User: The target is ribosomal-protein-L7p-serine acetyltransferase from Staphylococcus aureus.

Target sequence: MFGMKVNGQITLKILEAHDTEALFNLVNRSRNSLREWLPWVDAAEQPSDTRAFIKRGLLQFADGNGFQCGIWYEGTLVGVIGLHEINHMHRKTSLGYYLDKQFEGHGIMTQAVEAFDKVLLR

Starting nanobody, numbered sequentially: QVQLQESGGGLVQAGGSLRLSCAGSGRTSGLNDMAWFRQAPGKEREFVSSIEIYTGYTVYRDSVKGRFTIARDNAANAVYLQMNSLKPEDTAVYYCAAFSAAYRKGYWGQGTQVTVSS

Predicted complex (target, then binder):
């Protein structure tokens, strides 16, 4: 399992196939927020669509061109944080993230981004 | 800022074909997906097809699957939509879009009209 504890409540873990149902549930409750910048979210009506997303993230990781981590708060998947377009030669990358609105106000995203920046981007 | 320009729209008879093109310019780093949306008069804009920039993974709206094909030119930040077996219900303004998870933002072209006559 590739991940890290941020603290006693927050864990960041690479999304894997066994996380499909948790991610599907997160997407279902978050579609209104996600459709603004995730173009296919309304076509992702089945767990298999979510599994395909996870598989694409793992392939991206294997290619050294990014990865997708789940943000787990007290055992519940509440968000995603990931890297896109890793350019090792120019030391450039793009960080993308999402947090379930119901879990805002707990400092989760701030701590996740700080941990991600310090450990995963160095 | 990403700027997108569509072309290739027009009037076509039912059963016919069109190929839409979308050229991207400006700051294109950090984009995750490129996509086509469409909007018929009096209706909400709807997803048609998308392609992930890094993986090449494609997604299609069910009603166009098997008839439409999205493809991209990685070097040019360009996307194409081949539309075959067109039906009157495909009549709409077609919009090219590009999306960034890093900025949590979508960028949109001005649209190109596709009209399919019976």
């Amino acid at each position: 399992m590739f991940g890290m504890k941020v603290n006693g409540q927050i864990t960041l873990k690479i999304l894997e196939a066994h996380d499909t149902e948790a991610l599907f549930n997160l997407v279902n409750r978050s579609r209104n927020s996600l459709r603004e910048w995730l173009p296919w979210v309304d076509a992702a009506e089945q767990p298999s669509d979510t599994r395909a997303f996870i598989k694409r993230g793992l392939l991206q990781f294997a290619d050294g061109n990014g990865f997708q981590c789940g943000i787990w708060y007290e055992g519940t998947l509440v968000g995603v944080i990931g890297l896109h377009e890793i350019n090792h030669m120019h030391r450039k990358t793009s960080l993308g993230y999402y947090l379930d609105k119901q879990f805002e106000g707990h400092g989760i995203m701030t701590q996740a981004v700080e941990a991600f920046d310090k450990v995963l981007l160095r | 800022q990403v700027q997108l320009q569509e072309s290739g729209g027009g009037l076509v008879q039912a059963g016919g074909s069109l190929r839409l093109s979308c050229a991207g310019s400006g700051r294109t780093s950090g984009l995750n997906d490129m996509a086509w949306f469409r909007q018929a008069p009096g209706k909400e804009r709807e997803f048609v097809s998308s392609i992930e920039i890094y993986t090449g993974y494609t997604v299609y709206r069910d009603s166009v699957k098997g008839r439409f094909t999205i493809a991209r030119d990685n070097a040019a930040n360009a996307v194409y939509l081949q539309m075959n077996s067109l039906k009157p219900e495909d009549t709409a303004v077609y919009y090219c879009a590009a999306f960034s998870a890093a900025y949590r933002k979508g960028y949109w072209g001005q649209g190109t009209q596709v009209t399919v006559s019976s």

All structures and binding effects here are computed, not measured.

In the first round, what do S29G and Y54R do?

Model: Predicted affinity decreases. The binder's Tyr54, in CDR2, packs and hydrogen-bonds against the target's Glu85, which Ser29 in CDR1 grazes. Arginine might seem suited to glutamate, but the variant has no reliable placement, so its contacts can't be read. The starting design remains the template.

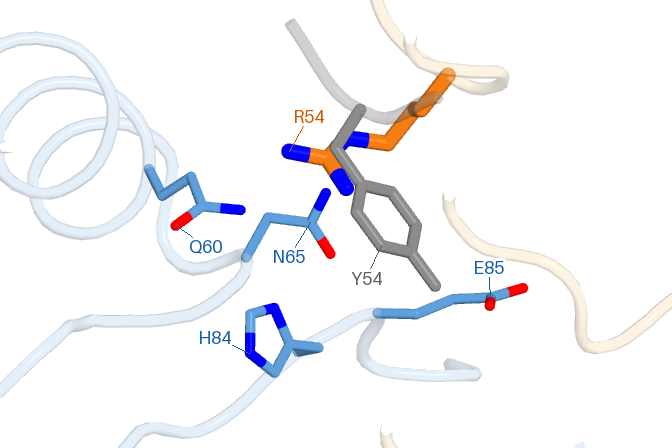
Y54R near the target's Gln60, Asn65, His84 and Glu85, with the old side chain gray, the new one orange and target residues blue. In every panel, a dashed line is a polar contact in that particular model; the text goes by what most predictions agree on, which may be fewer bonds.

User: What about E52K with G106K?

Model: The pair is predicted to weaken binding, and the complex is uncertain. The binder's Glu52 forms a salt bridge with the target's Arg56, so lysine plausibly turns attraction into repulsion. Gly106 in CDR3 has no stable contact to lose.

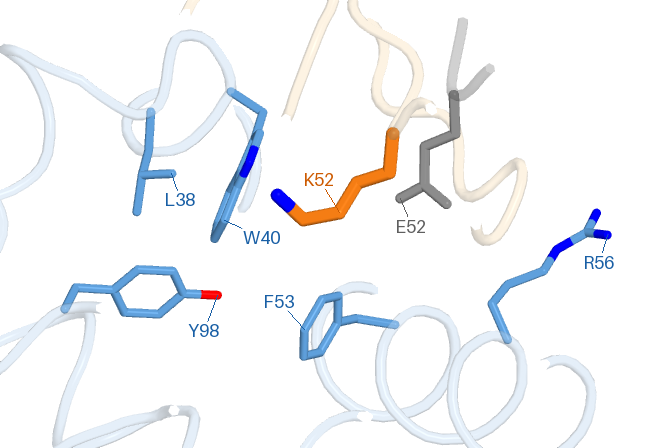
E52K with the target's Trp40, Phe53 and Arg56.

User: And F99Y with A102N?

Model: This is a poorer predicted binder. In CDR3, Phe99 rests on the target's Trp37 and Pro39, and Ala102 on its Ser94. Both mutations add polar bulk, but with no dependable pose, the cause stays open.

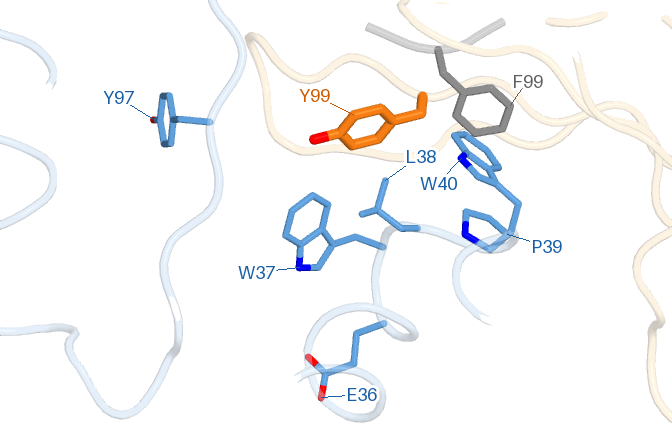
F99Y by the target's Trp37, Pro39 and Trp40.

User: How do N32S and F99P fare?

Model: They are predicted to be deleterious, leaving the binding mode unresolved. Serine may be too short to keep Asn32's hydrogen bond to the target's His84, while proline removes the Phe99 ring and constrains the backbone.

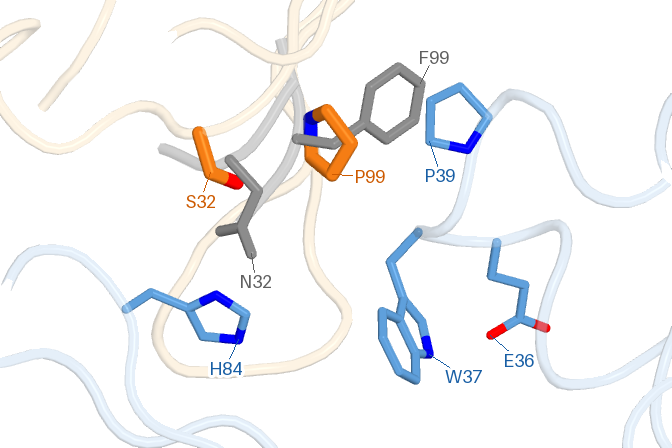
F99P and N32S overlaid on the template's pose, near the target's Trp37, Pro39 and His84.

User: Suppose S29G, N32L and Y54K come together?

Model: Predicted affinity decreases, and no clear arrangement emerges. Leucine's side chain cannot hydrogen-bond to the target's His84, and lysine and glycine replace residues touching its Glu85. Any of these could matter.

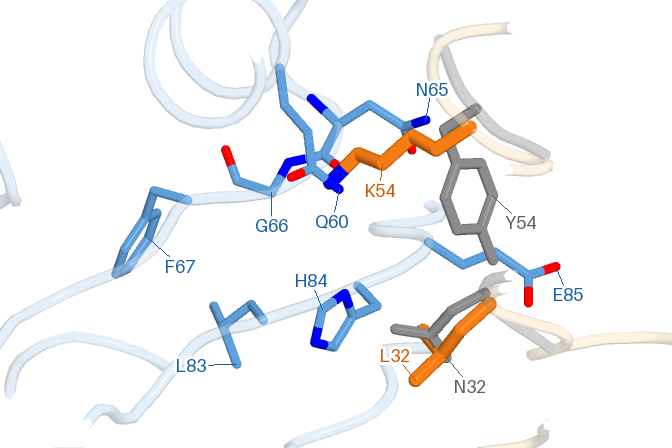
Y54K and N32L overlaid on the template's pose, by the target's His84 and Glu85.

User: What happens with G30L and F99Y?

Model: The combination is predicted to be damaging, with no trustworthy pose. The binder's Gly30 skims the target's Glu85 and Ser94, polar company for a leucine. F99Y appears in a losing variant again, though never alone.

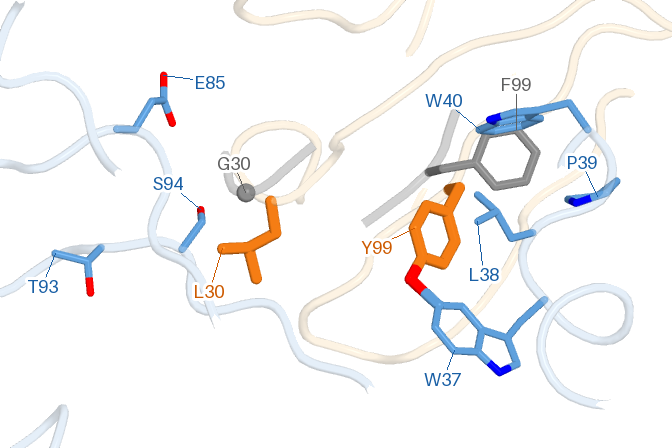
F99Y and G30L with the target's Trp37, Pro39, Glu85 and Ser94.

User: And T55L with F99V?

Model: Binding is predicted to weaken. The binder's Thr55 only brushes the target's Arg56, and valine offers less surface than Phe99 to the target's Trp37 and Pro39. The variant's own contacts are too uncertain to interpret.

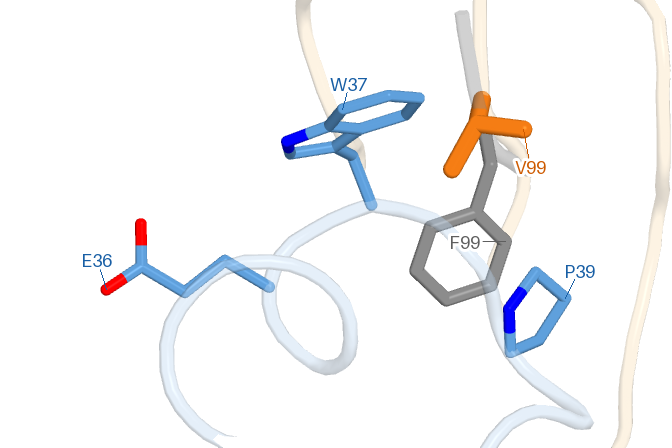
F99V overlaid on the template's pose, beside the target's Glu36, Trp37 and Pro39.

User: What do F99N and G106A do?

Model: Predicted affinity increases, making this the new template. Asn99 gives up phenylalanine's packing on the target's Trp37 and Pro39, instead hydrogen-bonding to the Trp37 backbone and leaning on Trp40. Ala106 takes over the vacated contacts, so the mutations may be complementary.

The binder's Asp33 and Ala35 also switch from the target's Pro39 to Trp40, with Asp33 forming a hydrogen bond, while Asn32 stops packing on the target's His84.

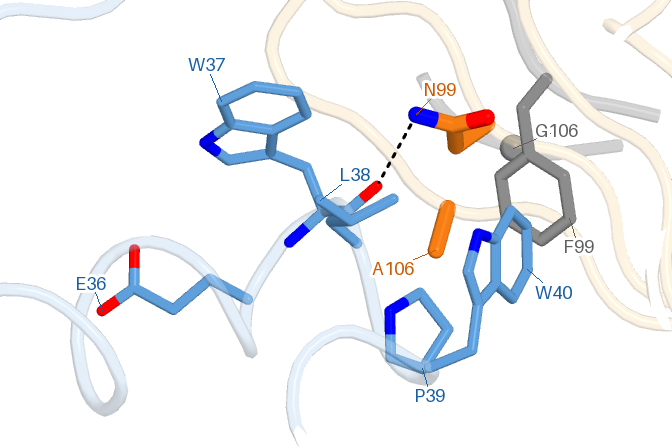
F99N and G106A against the target's Trp37, Pro39 and Trp40.

User: From there, what about D33Y, A101I and K105F?

Model: Predicted affinity decreases sharply, and the variant can't be placed reliably. Tyrosine replaces Asp33, the hydrogen-bond partner of the target's Trp40. The binder's Ala101 packs on the target's Trp37, which Lys105 grazes. Enlarging them all may crowd this loop, but no single mutation can be blamed.

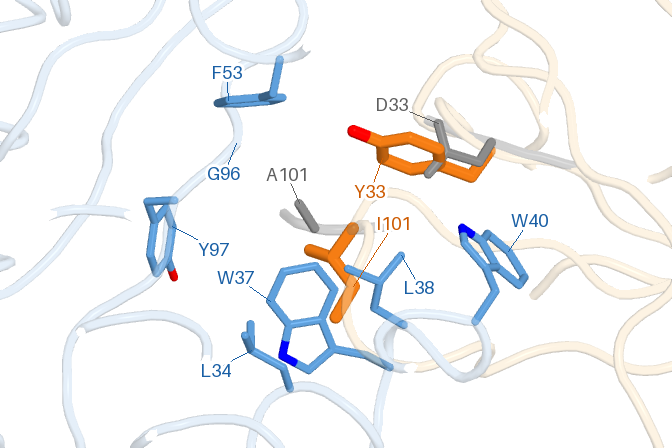
A101I and D33Y overlaid on the template's pose, near the target's Trp37, Trp40 and Phe53.

User: How about Y57Q and K105R?

Model: This is a much poorer predicted binder, with an unsettled pose. Glutamine removes the Tyr57 ring that lies against the target's Arg56. That seems a likelier cause than the conservative change at the binder's Lys105, though neither is isolated.

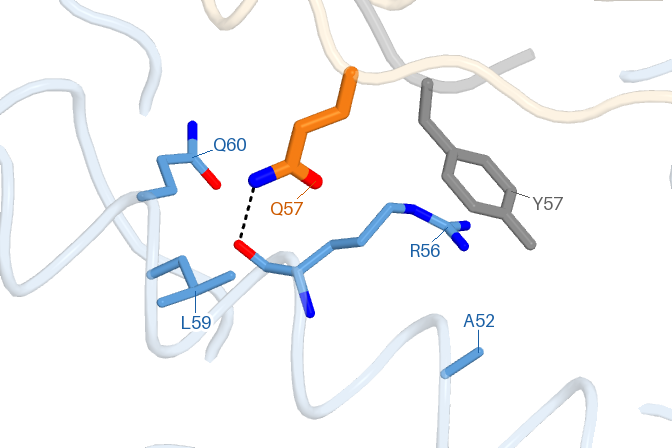
Y57Q by the target's Ala52, Arg56 and Gln60.

User: And S50D with A97S?

Model: They are predicted to be deleterious, and no convincing complex forms. The binder's Ser50 and Ala97 both lightly touch the target's Trp40. Extra polarity, particularly negative charge, may suit that spot poorly.

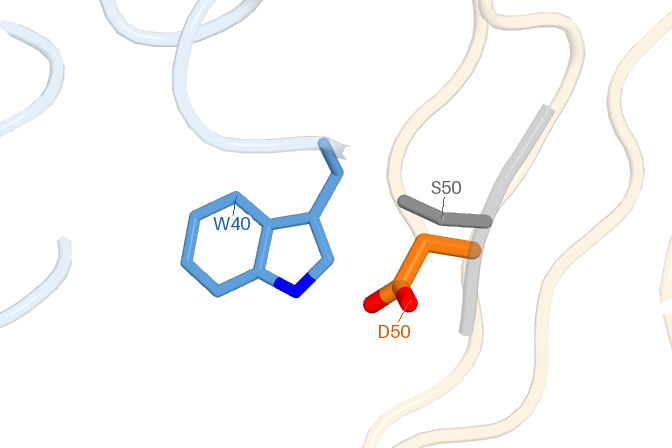
S50D beside the target's Trp40.

User: What comes of E52D and A101F?

Model: The pair is predicted to strengthen binding and becomes the template. The shorter Asp52 keeps the salt bridge to the target's Arg56. Ala101 packed only on the target's Trp37, whereas Phe101 also reaches Val80, His84, Gly96 and Tyr97, apparently filling unused space.

Elsewhere, the binder's Ser29 gains a hydrogen bond to the target's Glu85, and the Asn32 backbone gains one to Arg56. The binder's Thr55 and Tyr57 lose packing on Gln60 and Arg56, respectively.

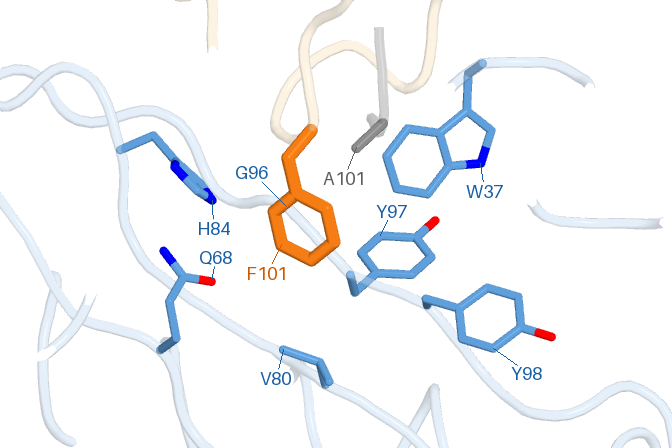
A101F among the target's Trp37, Val80, His84, Gly96 and Tyr97.

User: What if D52E restores the glutamate, alongside Y103F?

Model: Predicted affinity decreases. Glu52 keeps the salt bridge but no longer packs on the target's Arg56, and Phe103 loses tyrosine's faint contact with the target's Glu85 and Ser94. The binder shifts, gaining some packing but losing the hydrogen bonds from Ser29 and Asn32. The shorter acid may fit this template better, although Y103F could also be responsible.

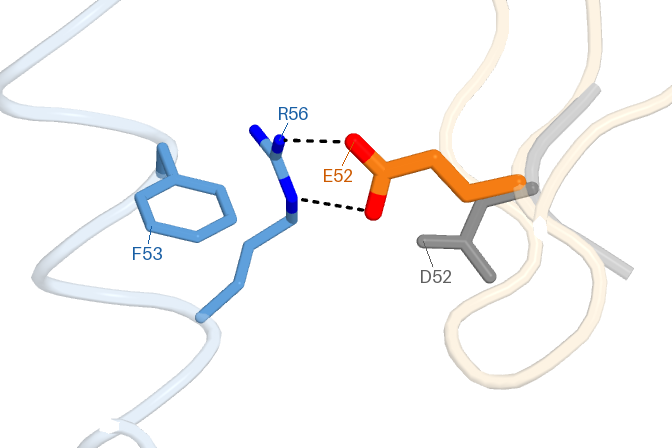
D52E with the target's Phe53 and Arg56, the earlier binder overlaid on the new pose.

User: What about Y54W and F101V?

Model: They are predicted to be severely damaging, leaving no credible pose. In this template, Tyr54 lies along the target's Arg56, Leu59 and Gln60 and hydrogen-bonds to Asp63 and Asn65. Tryptophan lacks its hydroxyl, and valine probably cannot span the space Phe101 fills.

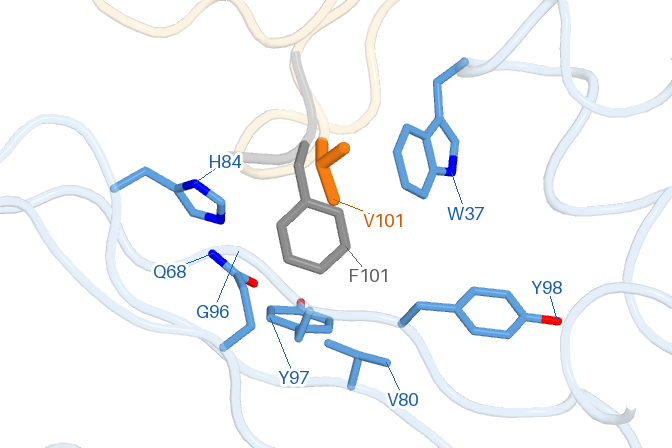
F101V overlaid on the template's pose, amid the target's Trp37, Val80, His84 and Tyr97.

User: And Y54N with A106V?

Model: Binding is predicted to weaken greatly, and the placement is doubtful. Asparagine can hydrogen-bond but lacks Tyr54's reach and ring. Valine may be too bulky where Ala106 meets the target's Trp37 and Pro39.

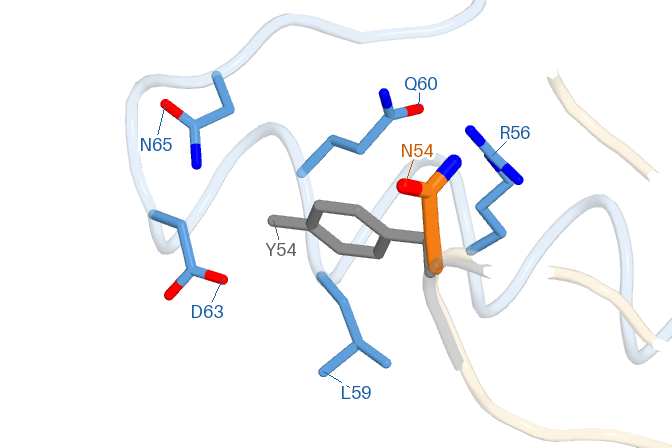
Y54N overlaid on the template's pose, near the target's Arg56, Gln60, Asp63 and Asn65.

User: How do G30S and Y54H compare with the template?

Model: They give a poorer predicted binder. His54 packs on the target's Glu85, abandoning tyrosine's contacts from Arg56 to Asn65. Ser30 grazes the target's Ser94, whereas glycine grazed Glu85. The binder's Tyr57 and Arg104 gain packing, but Ser29 and Asn32 lose their hydrogen bonds. An aromatic ring alone seems insufficient at position 54.

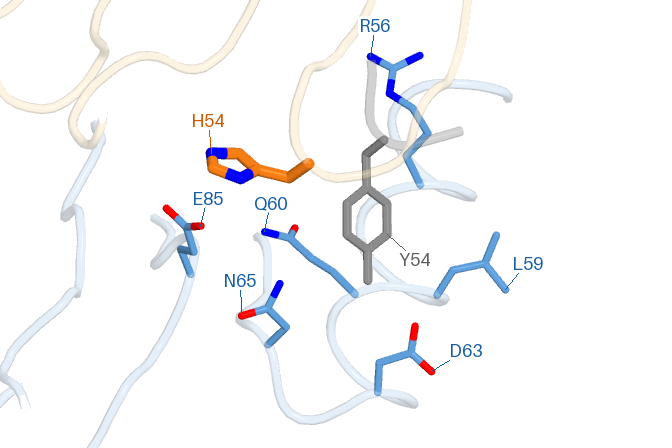
Y54H with the target's Arg56, Asp63, Asn65 and Glu85.

User: What do G30Y, Y57R and S100L do?

Model: Predicted affinity decreases steeply, with no dependable structure. The binder's Tyr57 now hydrogen-bonds to the target's Asp49 and packs on Asp49 and Ala52, a fit arginine may not reproduce despite its charge. Gly30 and Ser100 skim the target's Glu85 and Trp37, respectively, and may lack room to grow.

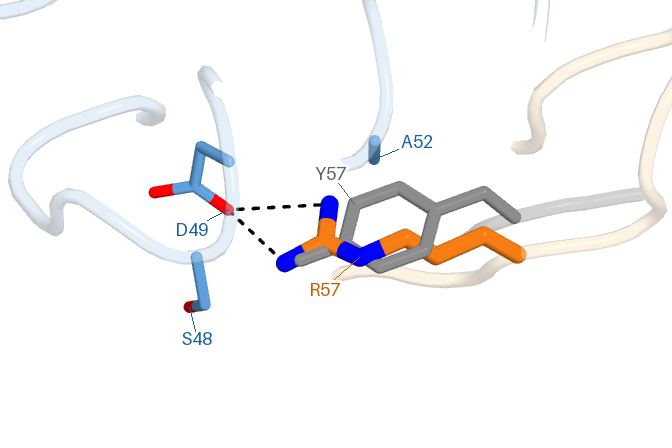
Y57R by the target's Ser48, Asp49 and Ala52.

User: And N32S, D33F and S50R?

Model: Together they are predicted to be advantageous and are carried forward. Phe33 trades aspartate's hydrogen bond to the target's Trp40 for aromatic packing on Trp40 and Phe53. Arg50 lies against Trp40, which serine only brushed, and forms a salt bridge with the target's Glu45. That nearby acid might also explain the earlier result with S50D.

Ser32 gives up Asn32's packing and backbone hydrogen bond with the target's Arg56. The binder's Phe101 exchanges the target's Val80 and Gly96 for Leu38. The contacts suggest Phe33 and Arg50 drive the gain, but neither is tested alone.

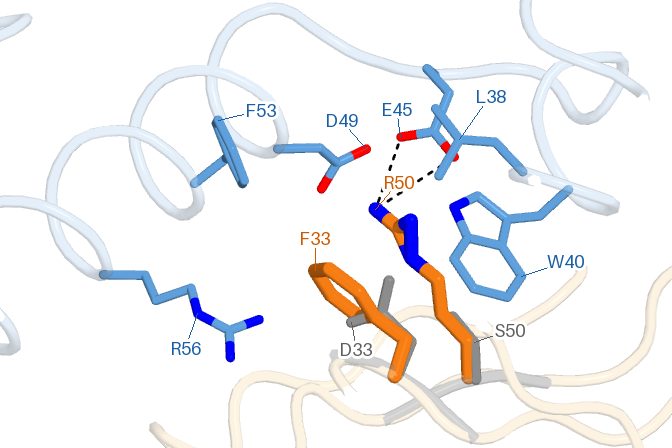
D33F and S50R with the target's Trp40, Glu45 and Phe53.

User: Which design is best overall, and what does this target want?

Model: The best carries N32S, D33F, S50R, E52D, F99N, A101F and G106A. It is a far better predicted binder than the start, with moderate confidence in its interface.

Final sequence: QVQLQESGGGLVQAGGSLRLSCAGSGRTSGLSFMAWFRQAPGKEREFVSRIDIYTGYTVYRDSVKGRFTIARDNAANAVYLQMNSLKPEDTAVYYCAANSFAYRKAYWGQGTQVTVSS

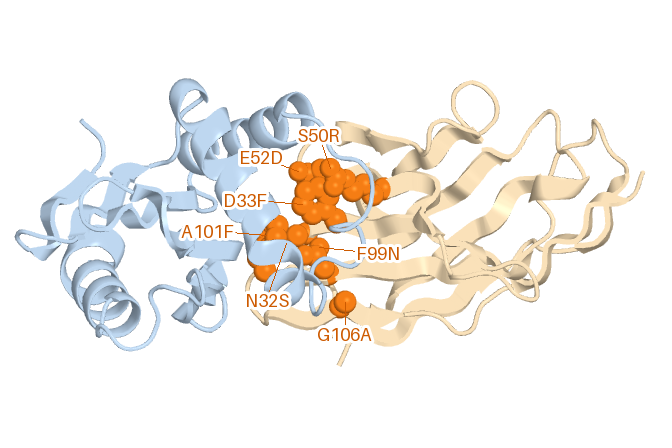
The final complex, with the target pale blue, the binder pale orange and side chains differing from the start as orange spheres.

The predictions favor enclosing the target's loop from Trp37 to Trp40. The binder does this with aromatic rings at 33 and 101, framework residues Phe37, Phe47 and Trp108, a small alanine at 106, and an asparagine at 99 that bonds to the loop's backbone.

Around that core, they favor matched charges: arginine at 50 for the target's Glu45 and aspartate at 52 for its Arg56. Tyrosines at 54 and 57 combine helix packing with hydrogen bonds, while the binder's Ser29 and Gly30 bond to the target's Glu85.

They disfavor replacing either tyrosine, positive charge at 52, negative charge at 50, branched aliphatic residues at 101 or 106, and bulk at 30. Because every round combines mutations, these preferences for individual positions remain inferences.